A minibinder for inosine 5'-monophosphate dehydrogenase

The binder covers a largely hydrophobic, helical patch on inosine 5'-monophosphate dehydrogenase from Myxococcota. Valine and phenylalanine side chains shape much of this surface, alongside neighbouring loops and a few polar or charged groups.

Target sequence: MSIPVFPLVSEVMTNKVFAVGPDTSLETAARLLAQKRVSGAPVVDDGGEVIGVVSASDIVDPDRERGGELGNAHYYSLESGYADEFGDPSVRREGTVREVMTPTVLSIGPSDSIVEAGRMMVSKGVHRLLVVDEQLMLAGIISVTDIVRGFVQAPGLEPS

Starting binder, 74 residues: MREEAADLVRLLRSIGVKDQIDADTAILIFILYRNGQITLREVAEWLYRKFPRSFRDVGDIIRRIEEMLERRAQ

Predicted starting complex, target first:
Amino acid sequence: MSIPVFPLVSEVMTNKVFAVGPDTSLETAARLLAQKRVSGAPVVDDGGEVIGVVSASDIVDPDRERGGELGNAHYYSLESGYADEFGDPSVRREGTVREVMTPTVLSIGPSDSIVEAGRMMVSKGVHRLLVVDEQLMLAGIISVTDIVRGFVQAPGLEPS
Amino acid sequence: MREEAADLVRLLRSIGVKDQIDADTAILIFILYRNGQITLREVAEWLYRKFPRSFRDVGDIIRRIEEMLERRAQ
Repeated sequence: MSIPVFPLVSEVMTNKVFAVGPDTSLETAARLLAQKRVSGAPVVDDGGEVIGVVSASDIVDPDRERGGELGNAHYYSLESGYADEFGDPSVRREGTVREVMTPTVLSIGPSDSIVEAGRMMVSKGVHRLLVVDEQLMLAGIISVTDIVRGFVQAPGLEPS
Repeated sequence: MREEAADLVRLLRSIGVKDQIDADTAILIFILYRNGQITLREVAEWLYRKFPRSFRDVGDIIRRIEEMLERRAQ
């Protein structure tokens, strides 16, 4: 039986990931997201453990969340780039990232194949996943585009 | 595989898909199908749900993809 060999997640992921701490003030987090030109970031604690994600929308208006369990997890649906939705967003100056973040971590392991990552993205309806090791440490981010590039560049992929 | 992916990109563009994230996701789904990870029906259902105005029904999508693949196999 011939089984295609696919790259590992670690071979195609982005391994330099901007993250924020849970005790970072909302004002500081908003400024950092804007400075890095990202719409959101994973939240990691002092030990490096991934505990959630936060988006610019969470910071700008955390009280506008309505009902959906993943509705404010925009981070997993964004591919790249940062859009200034209103030019001068009203930033809640009181509070911390922990208070507005989504504590749901959608992740894949660095030793999983890009096929496994792709199946999860399709099944969950998301365009990116955090890459997290067995100790819950952030190893990177993998996106739909990373997977497509991995298939295009992968040697030994068997035609079907 | 690259040739089939190019054919899929042309199909998507012919139905008006211009969003790069949507195109990449469709390519991913097609690749999963070609590598035995999901069925052709699952591909077509995803395409129909995502682009309901571009296709008559799921069967139409299946037929179009099968024709695309038959042209390559010849």

All structures here, and every gain, loss or neutral effect, are estimated by computation rather than measured. Each variant is built on and compared with the baseline, the best design so far. Mutations always refer to the binder.

Problem: What does D24→E do in the binder's second helix?

Solution: The predicted effect is neutral. Aspartate lies against target V144 and hydrogen-bonds to target T145. The longer glutamate keeps only the hydrogen bond, and binder I27 loses touch with target V148, at no evident cost. The starting design remains the baseline.

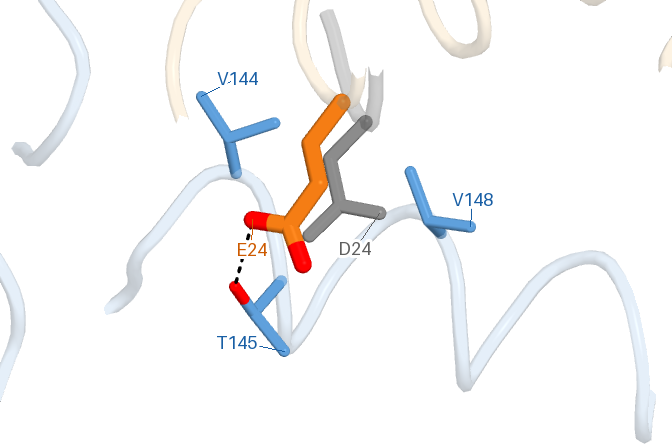
D24→E near target V144, T145 and V148, with the old side chain gray, the new one orange and target residues blue. These views use one predicted model apiece and draw its polar contacts as dashes; the text goes by what most predictions agree on, which may be fewer bonds.

Problem: How does I21→E + Q37→E fare, in helix 2 and the following loop?

Solution: Predicted binding is about the same, so neither mutation is kept. Binder residue 21 gives up packing with target E79 and gains a hydrogen bond to target H127, while E37 adds a salt bridge to target R119. Together, these polar additions bring no net benefit.

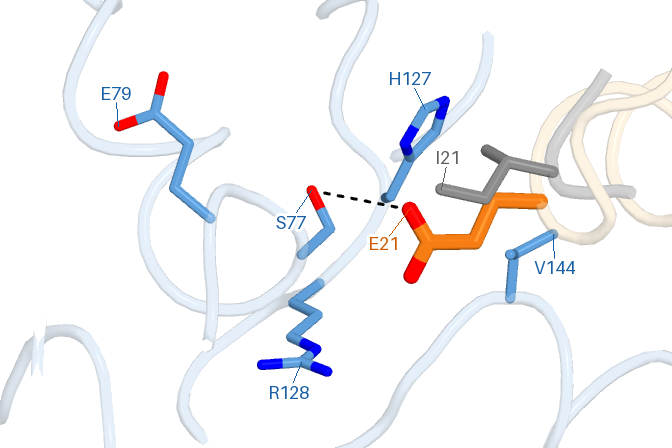
I21→E with target E79, H127 and V144.

Problem: What follows from L28→N + I31→L, midway along helix 2?

Solution: The variant is predicted to bind far more weakly. In the baseline, L28 rests against target G118 and V144, and I31 against target F151. The variant cannot be placed reliably. Burying a polar amide on this greasy surface is a plausible cause, though neither mutation is tested alone.

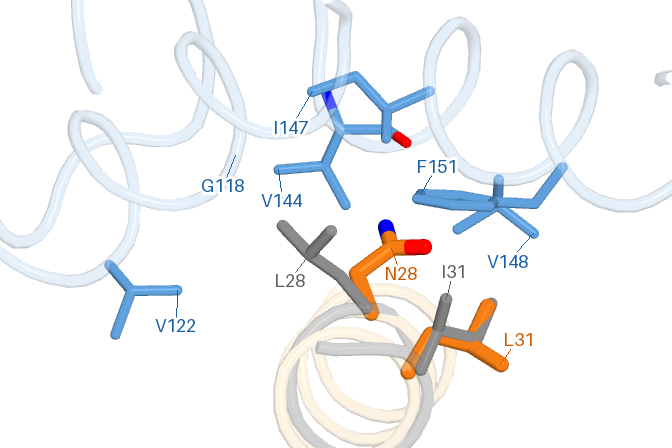
L28→N + I31→L overlaid on the baseline pose, with target G118, V144 and F151.

Problem: How do the arginines of I21→R + L32→R affect helix 2?

Solution: They are predicted to impair binding severely, and no dependable complex emerges. Binder I21 had met target E79 and H127, and L32 had met target V115 and R119. An arginine at 32 might be repelled by R119, but either mutation could contribute.

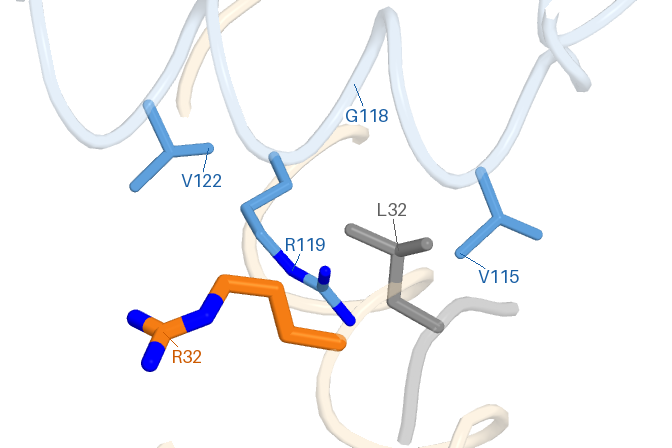
L32→R with target V115, G118, R119 and V122.

Problem: What about R2→E + N35→M, in helices 1 and 2?

Solution: It comes out level in the prediction and is not retained. Binder residue 2 loses a faint contact with target V152. Methionine keeps asparagine's contact with target F6 and also reaches F151. Elsewhere, binder Q37 gains packing with target R119, while I21 and I29 lose target H127 and V122 respectively, perhaps offsetting the gains.

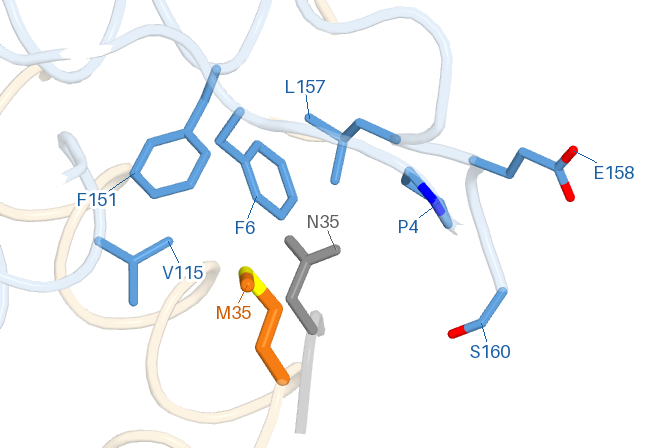
N35→M with target F6, V115 and F151.

Problem: Where does I27→V + L28→F leave the design?

Solution: It comes out behind in the prediction, with its placement uncertain. Valine shortens the side chain that met target V148, while phenylalanine enlarges the one facing target G118 and V144. Lost packing, crowding or both could be responsible.

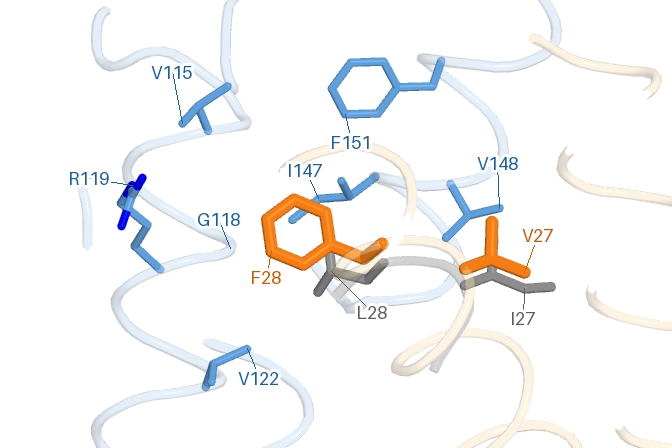
I27→V + L28→F with target G118, V122, V148 and F151.

Problem: Does D24→N + R34→K, in helix 2, change anything?

Solution: Predicted binding is essentially unchanged, and the baseline stands. N24 loses the hydrogen bond and only grazes target V144, T145 and V148, while residue 34 loses a marginal contact with target S160. Binder W46 now leans on target V122 and binder R49 hydrogen-bonds to that valine's backbone, possibly compensating.

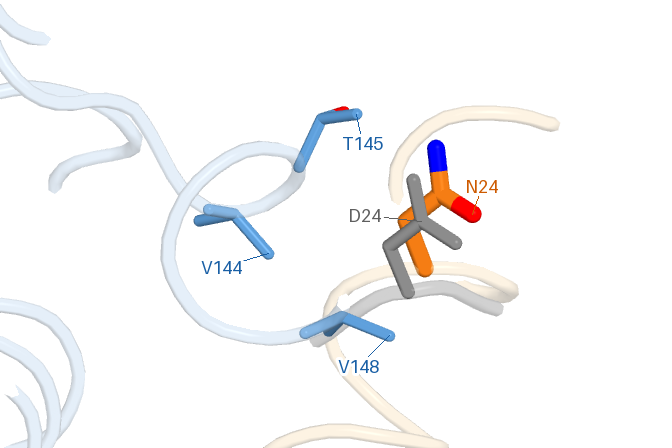
D24→N with target V144, T145 and V148.

Problem: What is the effect of R2→K + L32→I?

Solution: The predicted effect is negative, and the complex has no trustworthy arrangement. Binder R2 had only brushed target V152, whereas L32 sat against target V115 and R119. Isoleucine branches closer to the backbone and may fit there poorly, although the pair leaves the cause open.

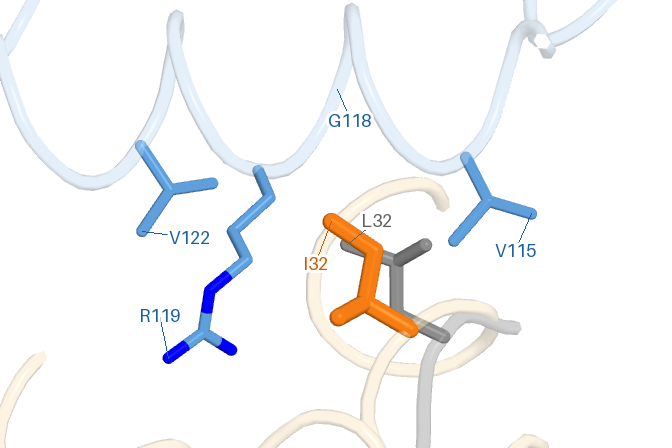
L32→I with target V115, G118 and R119.

Problem: What happens with D24→M?

Solution: The prediction is a tie, so aspartate stays. Methionine gives up the hydrogen bond to target T145 but lies against both V144 and V148, suggesting that hydrophobic contact can stand in for that bond.

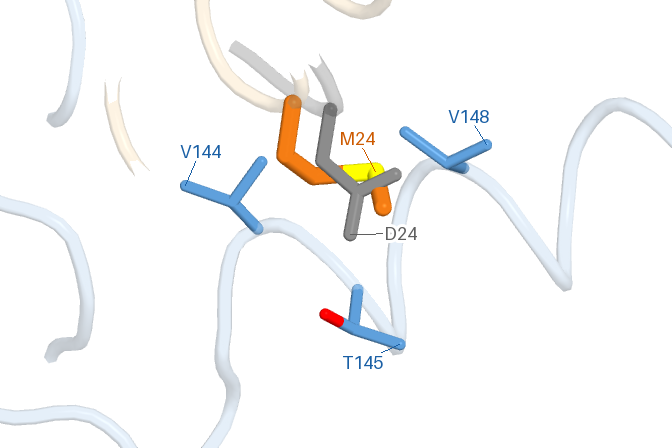
D24→M with target V144, T145 and V148.

Problem: How does M1→G, at the binder's N-terminus, compare?

Solution: Its predicted effect is neutral, and it is not kept. Methionine has no stable target contact in this baseline, and glycine merely skims target P159. A new contact between binder L32 and target F151 makes no evident difference.

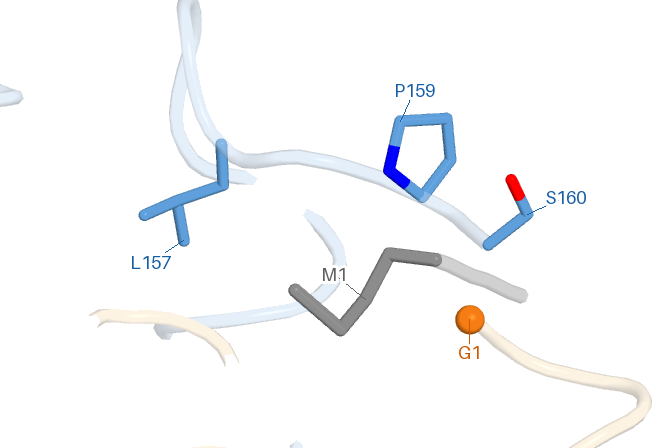
M1→G with target L157, P159 and S160.

Problem: What does N35→I + Q37→E do where helix 2 gives way to a loop?

Solution: It is predicted to improve binding and becomes the baseline. Asparagine met only target F6, whereas isoleucine nestles among F6, V115 and F151, a hydrophobic group that plausibly suits it better. E37 trades a backbone hydrogen bond to target R119 for a salt bridge, and binder I21 gains contact with target L78. Neither mutation can be credited separately.

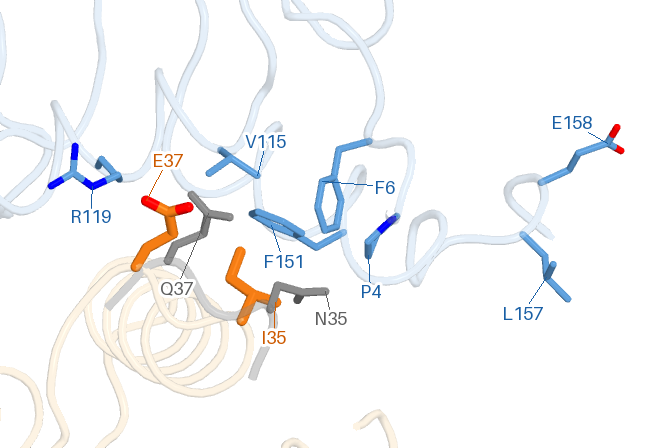
N35→I + Q37→E with target F6, V115, R119 and F151.

Problem: How does this baseline respond to I31→E + L32→Q?

Solution: The predicted effect is strongly negative, with no reliable docking. Binder I31 had covered target F151, and L32 in this baseline lies against target G118 and R119. Charged or polar replacements would probably have to shed water there with little in return.

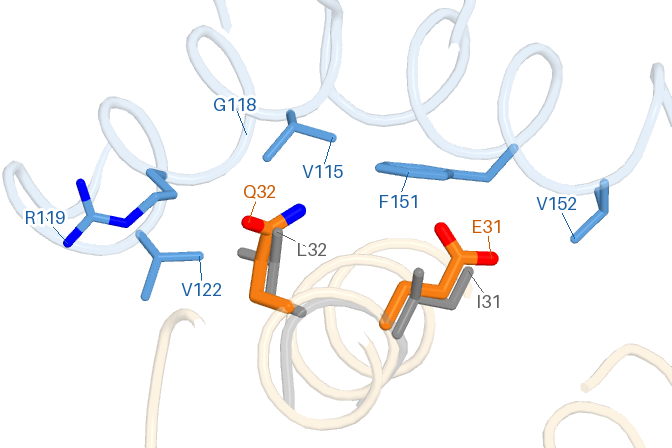
I31→E + L32→Q overlaid on the baseline pose, with target G118, R119 and F151.

Problem: What about L32→W alone?

Solution: It falls far behind in the prediction and cannot be positioned with confidence. Tryptophan is hydrophobic but probably too bulky for leucine's place against target G118 and R119. Shape therefore seems to matter here as well as polarity.

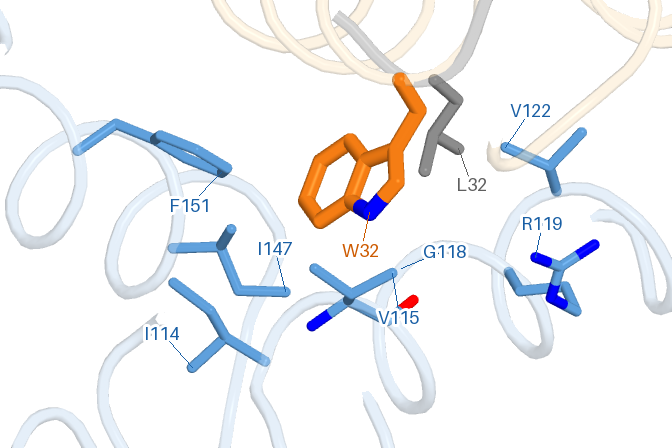
L32→W with target V115, G118, R119 and F151.

Problem: What does D24→V bring?

Solution: Predicted binding holds steady, and the baseline is unchanged. Valine exchanges the contact and hydrogen bond with target T145 for packing with V148, while keeping V144. Binder I21 shifts from target L78 to E79, and binder K50 loses its salt bridge with E79. The hydrogen bond again appears dispensable.

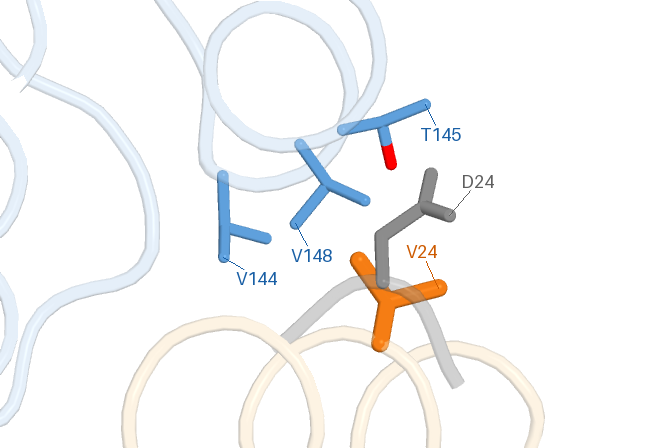
D24→V with target V144, T145 and V148.

Problem: How does I21→S + E37→L perform?

Solution: It is predicted to bind more weakly. Serine hydrogen-bonds to target E79 and stays against H127, but lacks isoleucine's contacts with target L78 and V144. L37 hardly reaches target V115 and R119 and cannot form a salt bridge. The bridge from binder K50 to target E79 also disappears, so losses at either site may contribute.

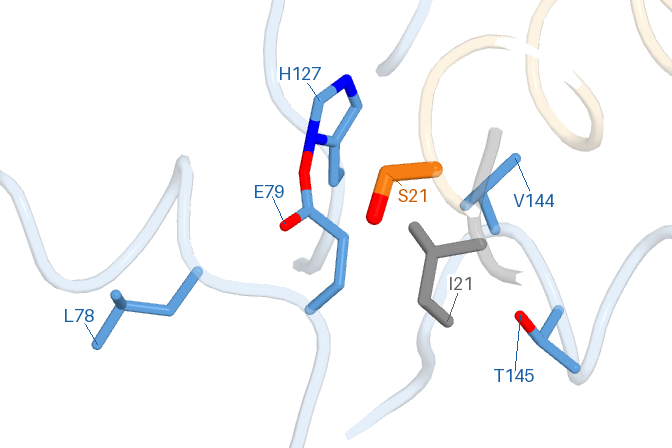
I21→S with target L78, E79, H127 and V144.

Problem: What does A5→I do in helix 1?

Solution: It is predicted to bind far more tightly and is carried forward. Alanine had no lasting target contact, and isoleucine only brushes target V152, so the contacts do not explain so large a gain. The larger side chain might steady the binder's own fold, but that is conjecture.

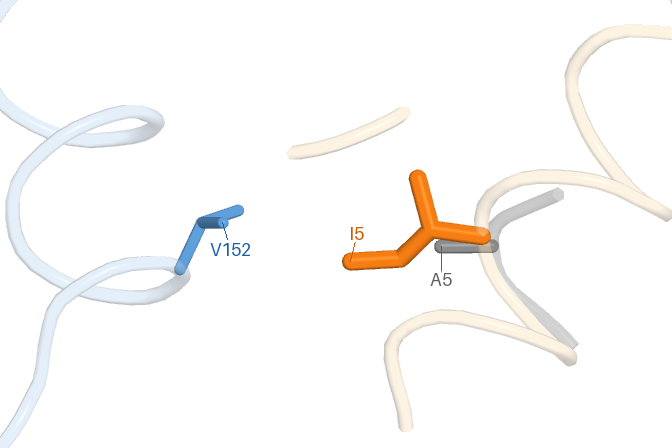
A5→I with target V152.

Problem: What results from L8→F + E37→Q, in helix 1 and the loop after helix 2?

Solution: The variant comes out ahead in the prediction and becomes the baseline. Neither side chain at binder position 8 steadily engages the target. Q37 stays against target V115 and R119, replacing the salt bridge with a backbone hydrogen bond. The contacts give no clear reason for the gain, and the mutations' shares are unknown.

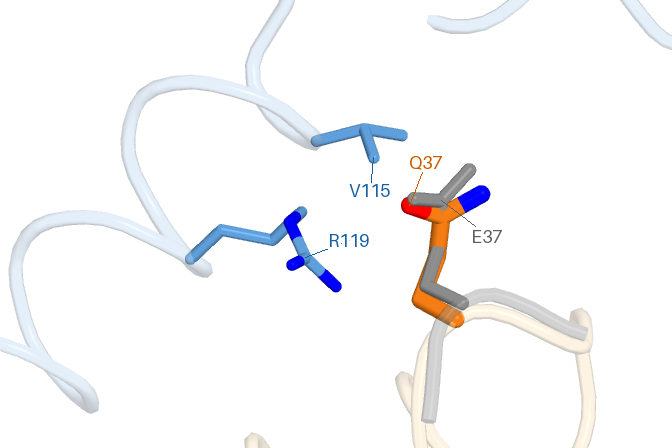
E37→Q with target V115 and R119.

Problem: How does I29→H, in helix 2, compare?

Solution: It draws level in the prediction, so isoleucine stays. Histidine preserves the contact with target V122, which binder L32 now also reaches. The ring seems able to supply similar packing.

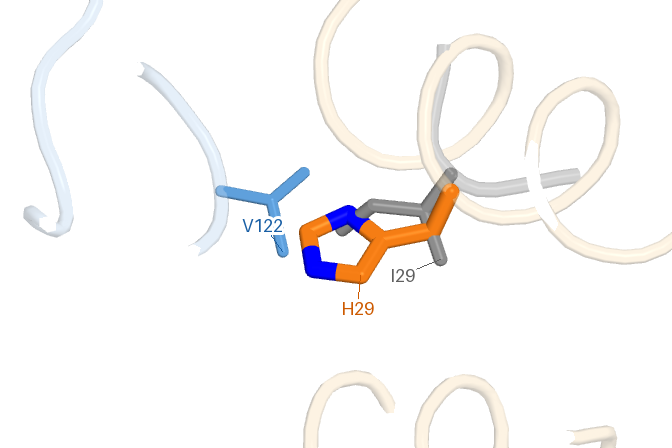
I29→H with target V122.

The best design carries A5→I + L8→F + N35→I, with glutamine back at position 37. It is predicted to bind far more tightly than the start, and its interface is modelled with confidence.

Final sequence: MREEIADFVRLLRSIGVKDQIDADTAILIFILYRIGQITLREVAEWLYRKFPRSFRDVGDIIRRIEEMLERRAQ

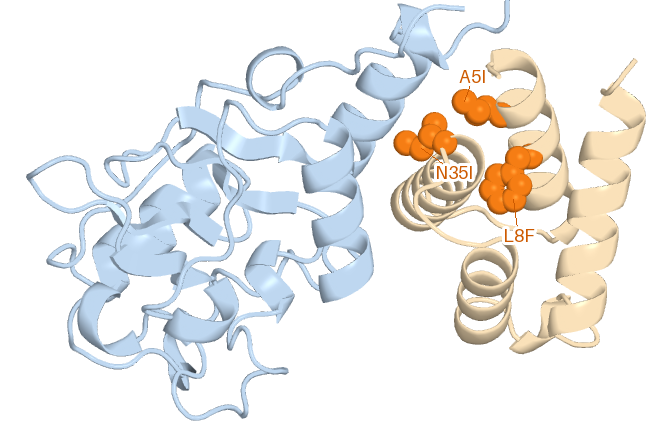
The final complex, with the target pale blue, the binder pale orange and side chains that differ from the start as orange spheres.

The predictions favor a hydrophobic face on binder helix 2. It sets I21 against target L78, H127 and V144, I27 against V148, L28 against G118, V122, V144 and F151, I31 against F151, and L32 against R119. Isoleucine at 35 extends this face over target F6, V115 and F151. In helix 1, the predictions strongly favor isoleucine at 5 despite its scant contact, while F8, like I35, is supported only as part of a pair.

Binder position 24 accepts polar or hydrophobic side chains, and 29 tolerates histidine. Position 37 appears well served by glutamine or glutamate beside target R119, with no need for a salt bridge. The predictions argue against replacing L32, since every variant that does so falls behind. On the less certain evidence of paired mutations, they also discourage polar or bulky residues at 28, charge at 31, and serine at 21 combined with leucine at 37.